Scientist: The target is a MucR family transcriptional regulator from Rhodobacterales: MSGTGAGDGSGRGLRPRPAVPVETSVTPDYIICLETGRKLVLLRRHLRERLNLTPEEYRRKWGLPPEYPMAAPNYARKRAQIYP

The starting antibody Fv, with each chain numbered sequentially, is: VH: EVQLQQSGAELVRPGASVKLSCTASGFTFTNSVYHWVKQRPEQGLEWIGRIYPLLDDIRYAPKFQDKATITADTSSNTAYLQLSSLTSEDTAVYYCTRGKITGSSGVDYWGQGTTLTVSS VL: DIQMTQTTSSLSASLGDRVTISCRASQDVSDYLNWYQQKPDGTVKLLIYYINRLYSGVPSRFSGSGSGTDYSLTISNLEQEDIATYFCQQLGSYPYTFGGGTKVEIK

Predicted starting complex, target first:
């Protein structure tokens, strides 16, 4: 019996599901990682250090737009103001 | 519901400048990236550039770097395209487009277009 | 710059025909490939994004396919309202370039 649920679970649940809806994953102050559910200011660092993913691999995995941010928007803007 | 309302047609002389506007409604302005696109019959569609208002980040196609200035005003939910030193080559329809920063398509709405005519 | 080429600038087909429009990229676009429809009145709408994803509200007779550098838009059952010019656009690398367009007319 190969019915442990992995290949035949409650239907078609083999596709990856994000930790939160993509539409709510970006706010001005933080980004929620779709892999881990963590609220982060620095998504690029988290992807590299915890998941060994590049931003491009992450965007491709989750079908994200090319402009999907890798750092919380307010942090990125404040940093640019401090370090022109 | 979602609307990108562009400013009206413009007739201007060579050498002048013009500022075209694109006002967003029906969604949160800063949750999107706004692009400008030029269309001439013989040249097809050309991407001019885009603004990411939340980051205050602007990118231009190299061809338009010295022709176009893209800005946005978050208080009025409006993106702008300014074109300088106008010539007959600038006669075209100009579209603004948007894409949500989380939307998979990158671009999902187009404004109605603004016709610019540069005539001596 | 990534060059997007639609070699067919214009085509004529009969109502009910299966129509395929091609688009070729000069290099990889990381699957960021959109198709747009521009009606004769100038109205532009997104049809297909991410190569083969149908945008909300777009009729199922539209489909996209392709990989690498070669892409296609297919209209499985051409209708009168499908008279338009169709453009591809890559969003993989700045500048986000468009194909030259393919105008579809009814015979």
């Amino acid at each position: 019996m190969s019915g442990t649920g992995a290949g035949d679970g409650s239907g078609r649940g083999l596709r990856p599901r994000p930790a939160v809806p993509v539409e709510t994953s970006v706010t001005p102050d933080y980004i929620i990682c779709l892999e881990t559910g963590r609220k982060l200011v620095l998504l690029r660092r988290h992807l590299r250090e915890r998941l060994n993913l590049t931003p491009e691999e992450y965007r491709r995995k989750w079908g994200l737009p090319p402009e999907y941010p890798m750092a919380a928007p307010n942090y990125a803007r404040k940093r640019a103001q401090i370090y022109p | 519901e979602v609307q990108l309302q562009q400013s009206g047609a413009e007739l201007v002389r060579p050498g002048a400048s013009v500022k075209l506007s694109c006002t967003a409604s029906g969604f949160t302005f800063t949750n999107s990236v706004y692009h400008w696109v030029k269309q001439r019959p013989e040249q097809g569609l050309e991407w001019i550039g885009r603004i990411y208002p939340l980051l205050d980040d602007i990118r231009y196609a190299p061809k338009f770097q010295d022709k176009a200035t893209i800005t946005a005003d978050t208080s009025s939910n409006t993106a702008y395209l300014q074109l300088s030193s106008l010539t007959s080559e600038d006669t075209a329809v100009y579209y603004c487009t948007r894409g949500k920063i989380t939307g998979s398509s990158g671009v999902d709405y187009w404004g109605q277009g603004t016709t610019l005519t540069v005539s001596s | 710059d990534i060059q997007m080429t639609q070699t067919t600038s214009s085509l004529s087909a009969s109502l009910g025909d299966r129509v395929t429009i091609s688009c070729r990229a000069s290099q990889d676009v990381s699957d960021y490939l959109n198709w747009y429809q521009q009606k004769p009145d100038g109205t532009v709408k997104l049809l297909i994004y991410y190569i083969n994803r149908l945008y909300s509200g777009v009729p199922s007779r539209f489909s996209g396919s392709g990989s690498g550098t070669d892409y296609s838009l297919t209209i499985s059952n051409l209708e009168q309202e499908d008279i338009a010019t169709y453009f591809c656009q890559q969003l993989g690398s700045y500048p986000y370039t468009f194909g030259g367009g393919t105008k579809v007319e009814i015979k």

Colleague: All structures and binding changes here are computed predictions, and no measurement has confirmed them.

Scientist: Is heavy N31R likely to hurt the interaction with the target?

Colleague: Yes, it likely hurts it. Heavy Asn31, in CDR-H1, has no stable contact to lose, yet with arginine the complex cannot be placed confidently, so contacts offer no explanation.

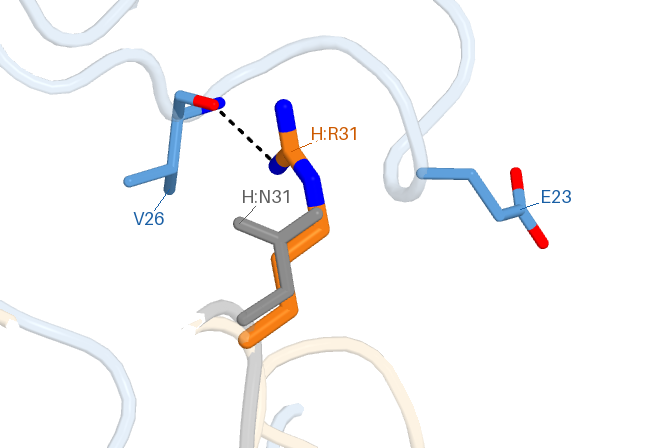
Heavy N31R near target Glu23 and Val26, with the old side chain gray, the new one orange and target residues blue. These views use one predicted model apiece and draw its polar contacts as dashes; the discussion ignores those that don't recur across predictions.

Scientist: Does heavy Y52I reduce the predicted affinity?

Colleague: No, it leaves it about the same. In CDR-H2, the tyrosine only grazes target Glu67 and Pro69, while isoleucine packs against Glu67. Heavy Leu55 also gains packing on Pro69, and light Tyr96 on Glu67, but to no clear benefit, so the parent stays.

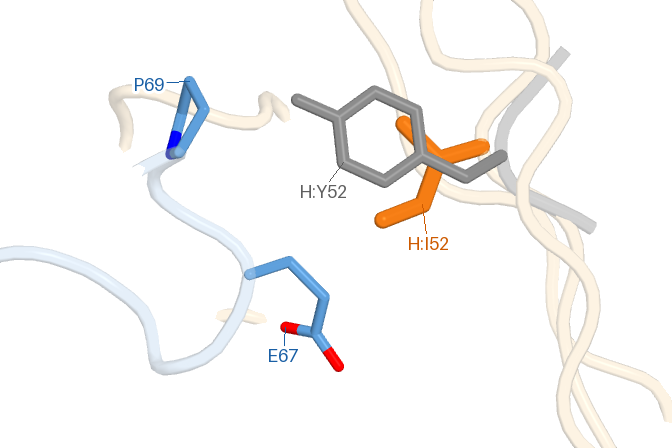
Heavy Y52I with target Glu67 and Pro69.

Scientist: Judge the light I51T variant: does predicted binding drop?

Colleague: Yes, it drops sharply. Light Ile51, in CDR-L2, has no steady hold on the target, and the threonine variant yields no reliable pose. The isoleucine may support its own loop, but that is a guess.

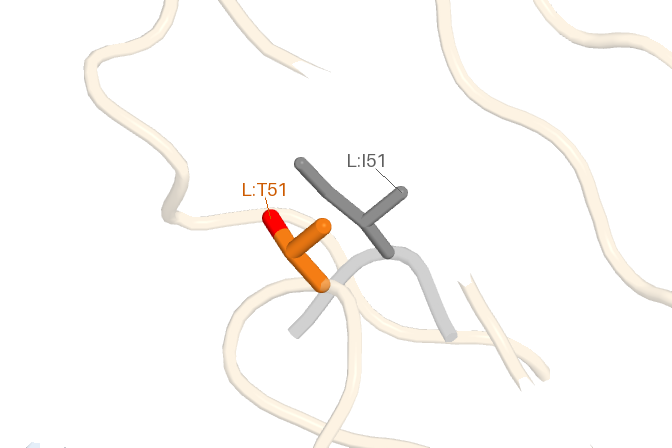
Light I51T, with no target residue close enough to draw.

Scientist: Does heavy N31R/L55M strengthen the hold on the target?

Colleague: Yes, it is predicted to, and this becomes the parent. Where asparagine made no lasting contact, heavy Arg31 hydrogen-bonds to the backbone of target Glu23. In CDR-H2, methionine keeps leucine's packing on target Pro73 and reaches Ala76 too. Light Leu91 gains packing on target Pro66, though light Asp28 comes near the like-charged target Glu56. Since N31R alone fares worse, its effect seems to depend on context; L55M is never tried alone.

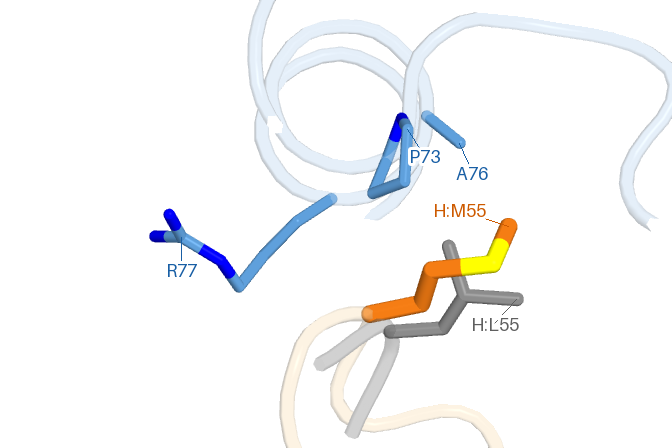
Heavy L55M with target Pro73, Ala76 and Arg77.

Scientist: Is light D31T likely to hurt the interaction?

Colleague: No, it probably stays much the same. Either residue at this CDR-L1 position just brushes target Arg60. Light Tyr50 gains packing on target Gly63, and light Asp28 no longer sits near Glu56, but the edit brings no net gain and is dropped.

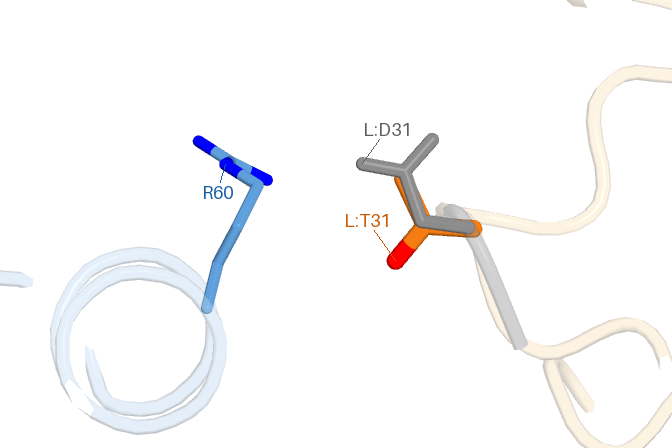
Light D31T with target Arg60.

Scientist: Does heavy T102F with light Y32W reduce affinity?

Colleague: Yes, the predicted loss is large. Heavy Thr102, in CDR-H3, nestles against target Val22, Glu23 and Val26. Light Tyr32, in CDR-L1, hydrogen-bonds to the backbone of target Leu64 and packs on Pro65 and Pro66. With both enlarged, no dependable pose emerges. Crowding is plausible, though either edit could be responsible.

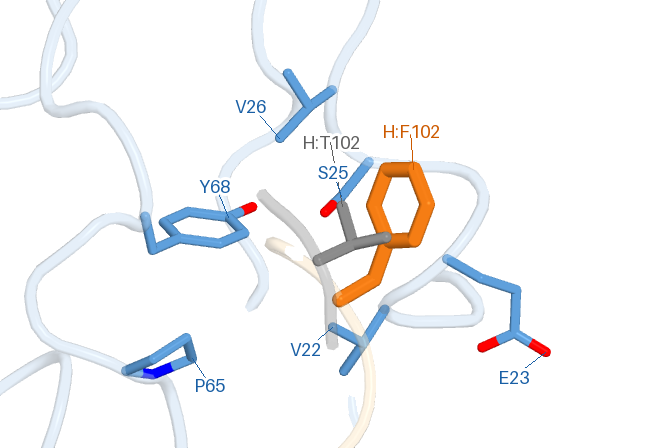
Heavy T102F with target Val22, Glu23, Ser25, Val26, Pro65 and Tyr68.

Scientist: Judge heavy S104P: does binding drop?

Colleague: No, it climbs in the prediction, giving a new parent. The serine hydrogen-bonds to the backbone of target Gly63, whereas proline only skims Gly63 and Pro65. Contacts alone don't explain the gain. Proline restricts the backbone, so it may hold CDR-H3 in a favorable shape.

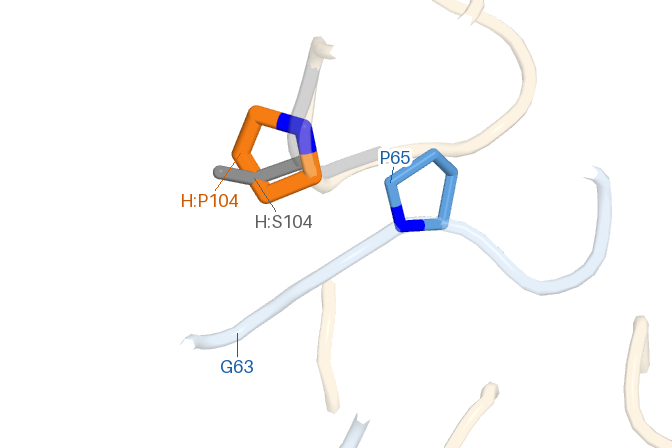
Heavy S104P with target Gly63 and Pro65.

Scientist: Does heavy D56G/K100D with light Y50A strengthen the hold?

Colleague: Yes, modelled binding strengthens, and all three carry forward. Heavy Asp56 loses a faint contact with target Arg77, and light Tyr50 loses faint ones with target Arg59 and Arg60. Heavy position 100 grazes target Pro65 as either lysine or aspartate. Meanwhile heavy Tyr52 gains packing on Pro73. Trimming the rim may let the core settle, but no single edit can take the credit.

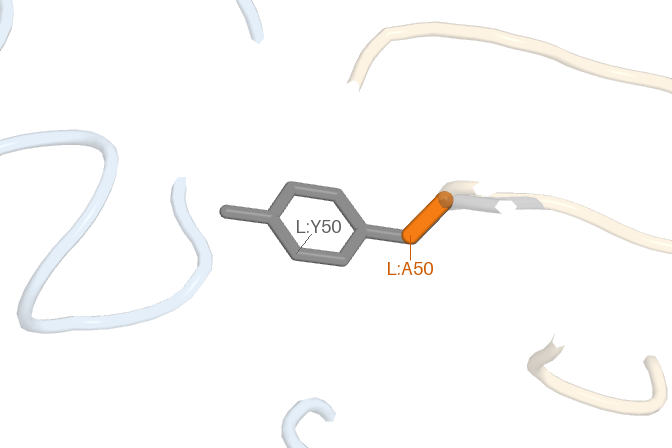
Light Y50A, with the old binder laid onto the new pose and no target residue close enough to draw.

Scientist: Is light Y32F likely to hurt the interaction?

Colleague: Yes, it likely does, so the parent stands. Phenylalanine still packs on target Pro65 and Pro66, but the hydrogen bond to the Leu64 backbone disappears. Only a hydroxyl is removed, which suggests that this bond matters in addition to the ring.

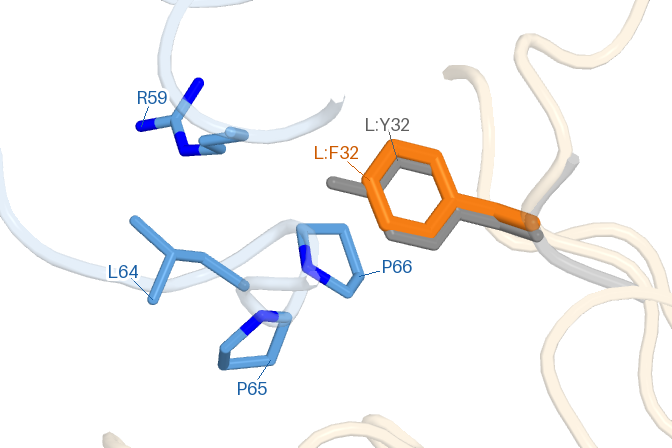
Light Y32F with target Arg59, Leu64, Pro65 and Pro66.

Scientist: Does heavy G103A with light S30H reduce affinity?

Colleague: No, predicted affinity is about unchanged, and neither edit is kept. Heavy position 103 stays in glancing contact with target Pro65. Light Ser30 only brushes target Arg60, while histidine packs against target Glu56 and hydrogen-bonds to it. A bond at the rim may do little more than replace one to water.

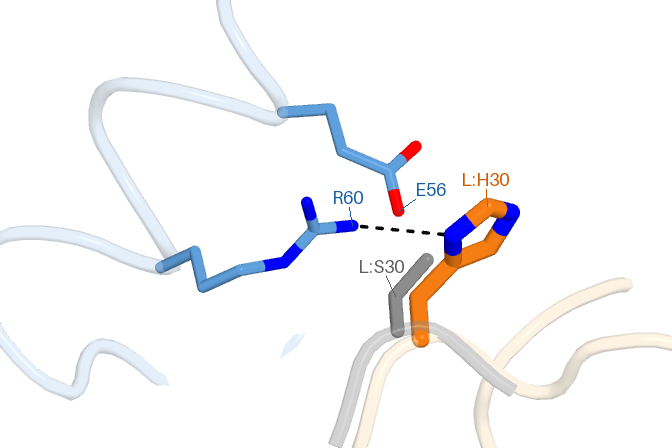
Light S30H with target Glu56 and Arg60.

Scientist: Judge heavy M55D: does binding drop?

Colleague: No, it is predicted to climb, and this is now the parent. Aspartate keeps the packing on target Pro73 but gives up Ala76, and heavy Ile101 loses its packing on target Tyr68. The gain may come from placing a negative charge near target Arg77, although no salt bridge appears.

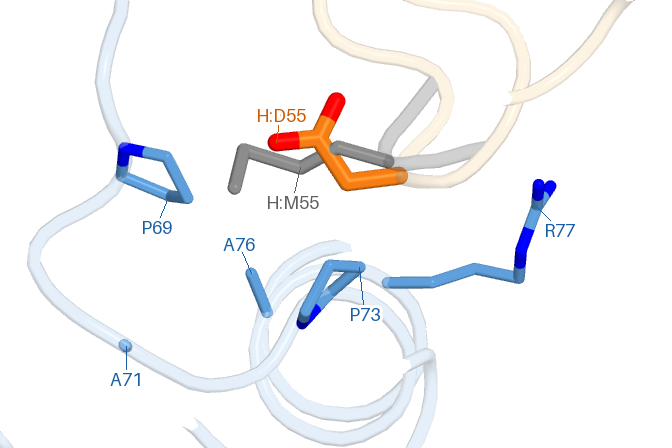
Heavy M55D with target Pro69, Ala71, Pro73, Ala76 and Arg77.

Scientist: Does heavy P53D with light D31Q strengthen the hold?

Colleague: No, predicted binding gets much weaker. Heavy Pro53 hydrogen-bonds through its backbone to target Arg77, and aspartate there makes no steady contact. Light Asp31, which in this parent forms a salt bridge with target Arg60, becomes a glutamine that merely packs on it. Heavy Tyr52, Leu54 and Ile101 also lose packing on target Pro73, Pro28 and Glu67, respectively. Proline may be shaping CDR-H2, but the two effects can't be separated.

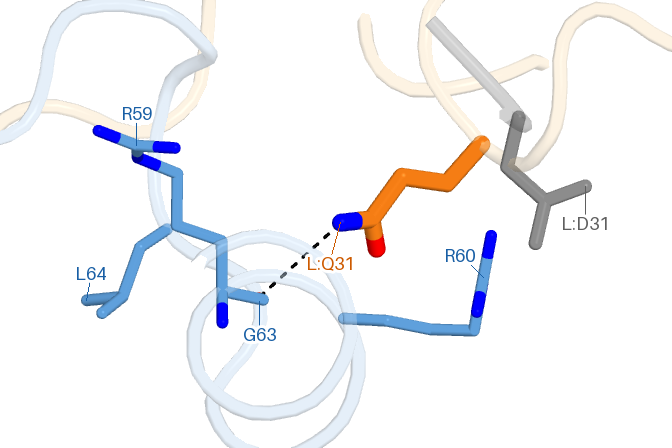
Light D31Q with target Arg59, Arg60, Gly63 and Leu64.

Scientist: Is light D31E/Y32Q likely to hurt the interaction?

Colleague: Yes, it likely hurts it. Glutamate retains the charge but only packs on target Arg60, without the salt bridge, perhaps because it is too long. Glutamine preserves the bond to the target Leu64 backbone and the packing on Pro66, but loses Pro65, which the broad ring covered. Either loss could matter.

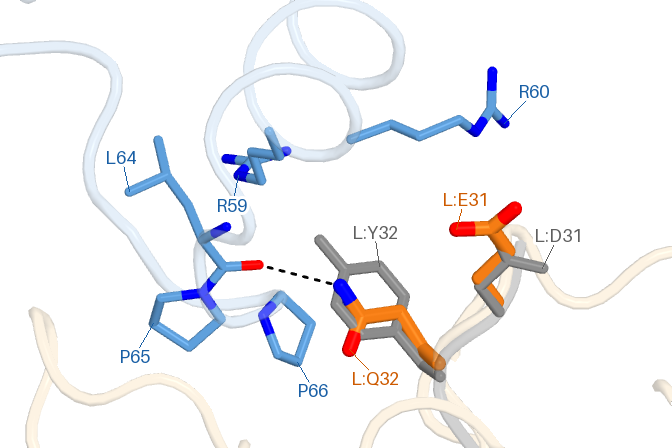
Light D31E/Y32Q with target Arg59, Arg60, Leu64, Pro65 and Pro66.

Scientist: Does heavy D55Q/G103S/G106P reduce affinity?

Colleague: Yes, the computed drop is steep. Heavy Gln55 adds target Ala76 to the Pro73 contact but lacks the charge. Heavy Ser103 grazes target Pro65 as glycine did. Heavy Pro106 packs on target Pro66, which glycine only brushed, while light Leu91 loses its packing there. Replacing two glycines might strain CDR-H3, though no edit is isolated.

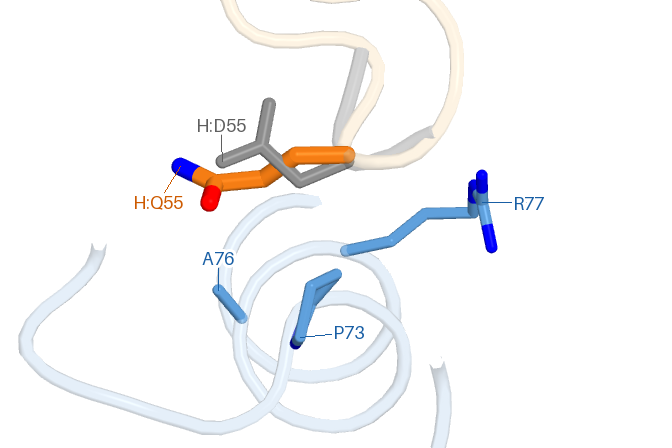
Heavy D55Q with target Pro73, Ala76 and Arg77.

Scientist: Judge heavy D55L: does binding drop?

Colleague: Yes, in the prediction it drops, and the parent stays. Both residues pack on target Pro73, but the neighbors shift. Heavy Arg31 gains a bond to the target Val26 backbone, heavy Tyr52 trades Pro73 for Glu67, and heavy Val33 and Arg50 lose packing on Glu67. Aspartate now beats both leucine and methionine, suggesting that a short acidic side chain suits this spot better than a hydrophobic one.

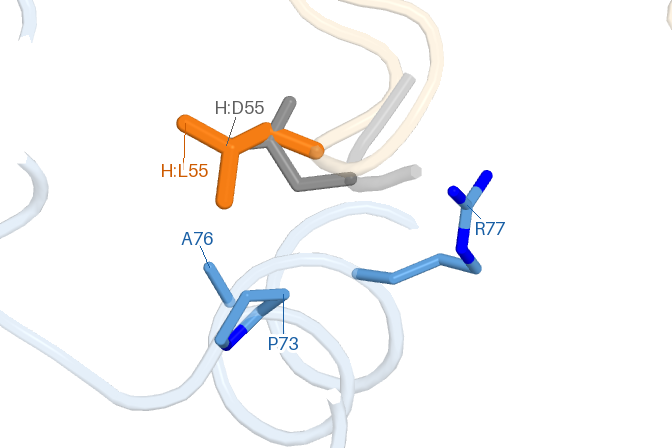
Heavy D55L with target Pro73, Ala76 and Arg77.

Scientist: Does heavy P53Y with light Y94N strengthen the hold?

Colleague: No, modelled binding gets far weaker. Heavy position 53 loses its backbone bond to target Arg77 and only grazes it. Light Tyr94, in CDR-L3, packs on and hydrogen-bonds to target Glu67, while asparagine, probably too short, makes no steady contact. Heavy Thr102 also loses target Val26, and light Leu91 loses Pro66. Either edit could drive the decline.

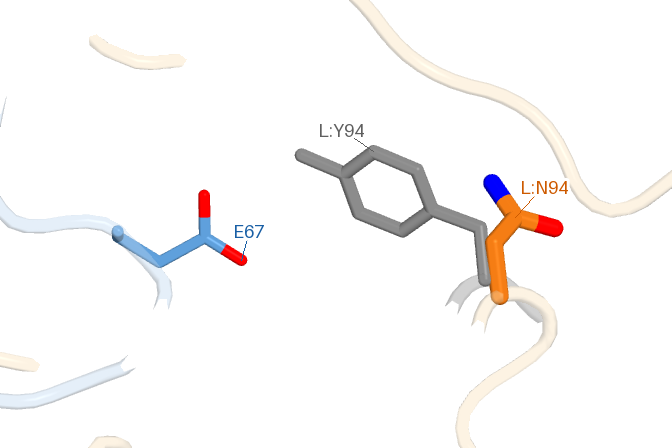
Light Y94N with target Glu67.

Scientist: Which design comes out best overall?

Colleague: The variant that introduced M55D, with a confidently modelled interface and far better predicted binding than the start. It carries heavy N31R/L55D/D56G/K100D/S104P and light Y50A: VH: EVQLQQSGAELVRPGASVKLSCTASGFTFTRSVYHWVKQRPEQGLEWIGRIYPLDGDIRYAPKFQDKATITADTSSNTAYLQLSSLTSEDTAVYYCTRGDITGPSGVDYWGQGTTLTVSS VL: DIQMTQTTSSLSASLGDRVTISCRASQDVSDYLNWYQQKPDGTVKLLIYAINRLYSGVPSRFSGSGSGTDYSLTISNLEQEDIATYFCQQLGSYPYTFGGGTKVEIK

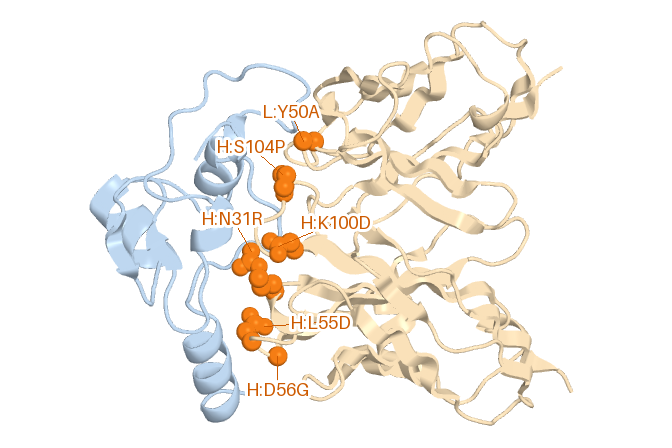
The final complex, with the target pale blue, the binder pale orange and side chains that differ from the start as orange spheres.

Scientist: What does this target want from a binder?

Colleague: The predictions favor surrounding target Glu67 with a positive charge from heavy Arg50, hydrogen-bonding rings from light Tyr94 and Tyr96, and packing from heavy Val33 and Ile101. Along target Leu64 to Pro66, they favor light Tyr32, with both ring and hydroxyl, supported by light Leu91.

Compact heavy Thr102 fits against target Val22, Glu23, Val26 and Tyr68, with heavy Arg31 bonding to the Glu23 backbone in this context. Heavy Tyr52 and Leu54 cover target Pro73, and the backbones of heavy Pro53 and Leu54 hold Arg77. Single edits support aspartate at heavy 55 and proline at heavy 104, while light Asp31 pairs with target Arg60.

The predictions argue against light I51T, light Y32F and a return to hydrophobic residues at heavy 55. With less certainty, since the edits come in combination, they also discourage replacing heavy Pro53 or Gly106, enlarging heavy Thr102 or shortening light Tyr94. Extra contacts alone are no reason to expect tighter binding.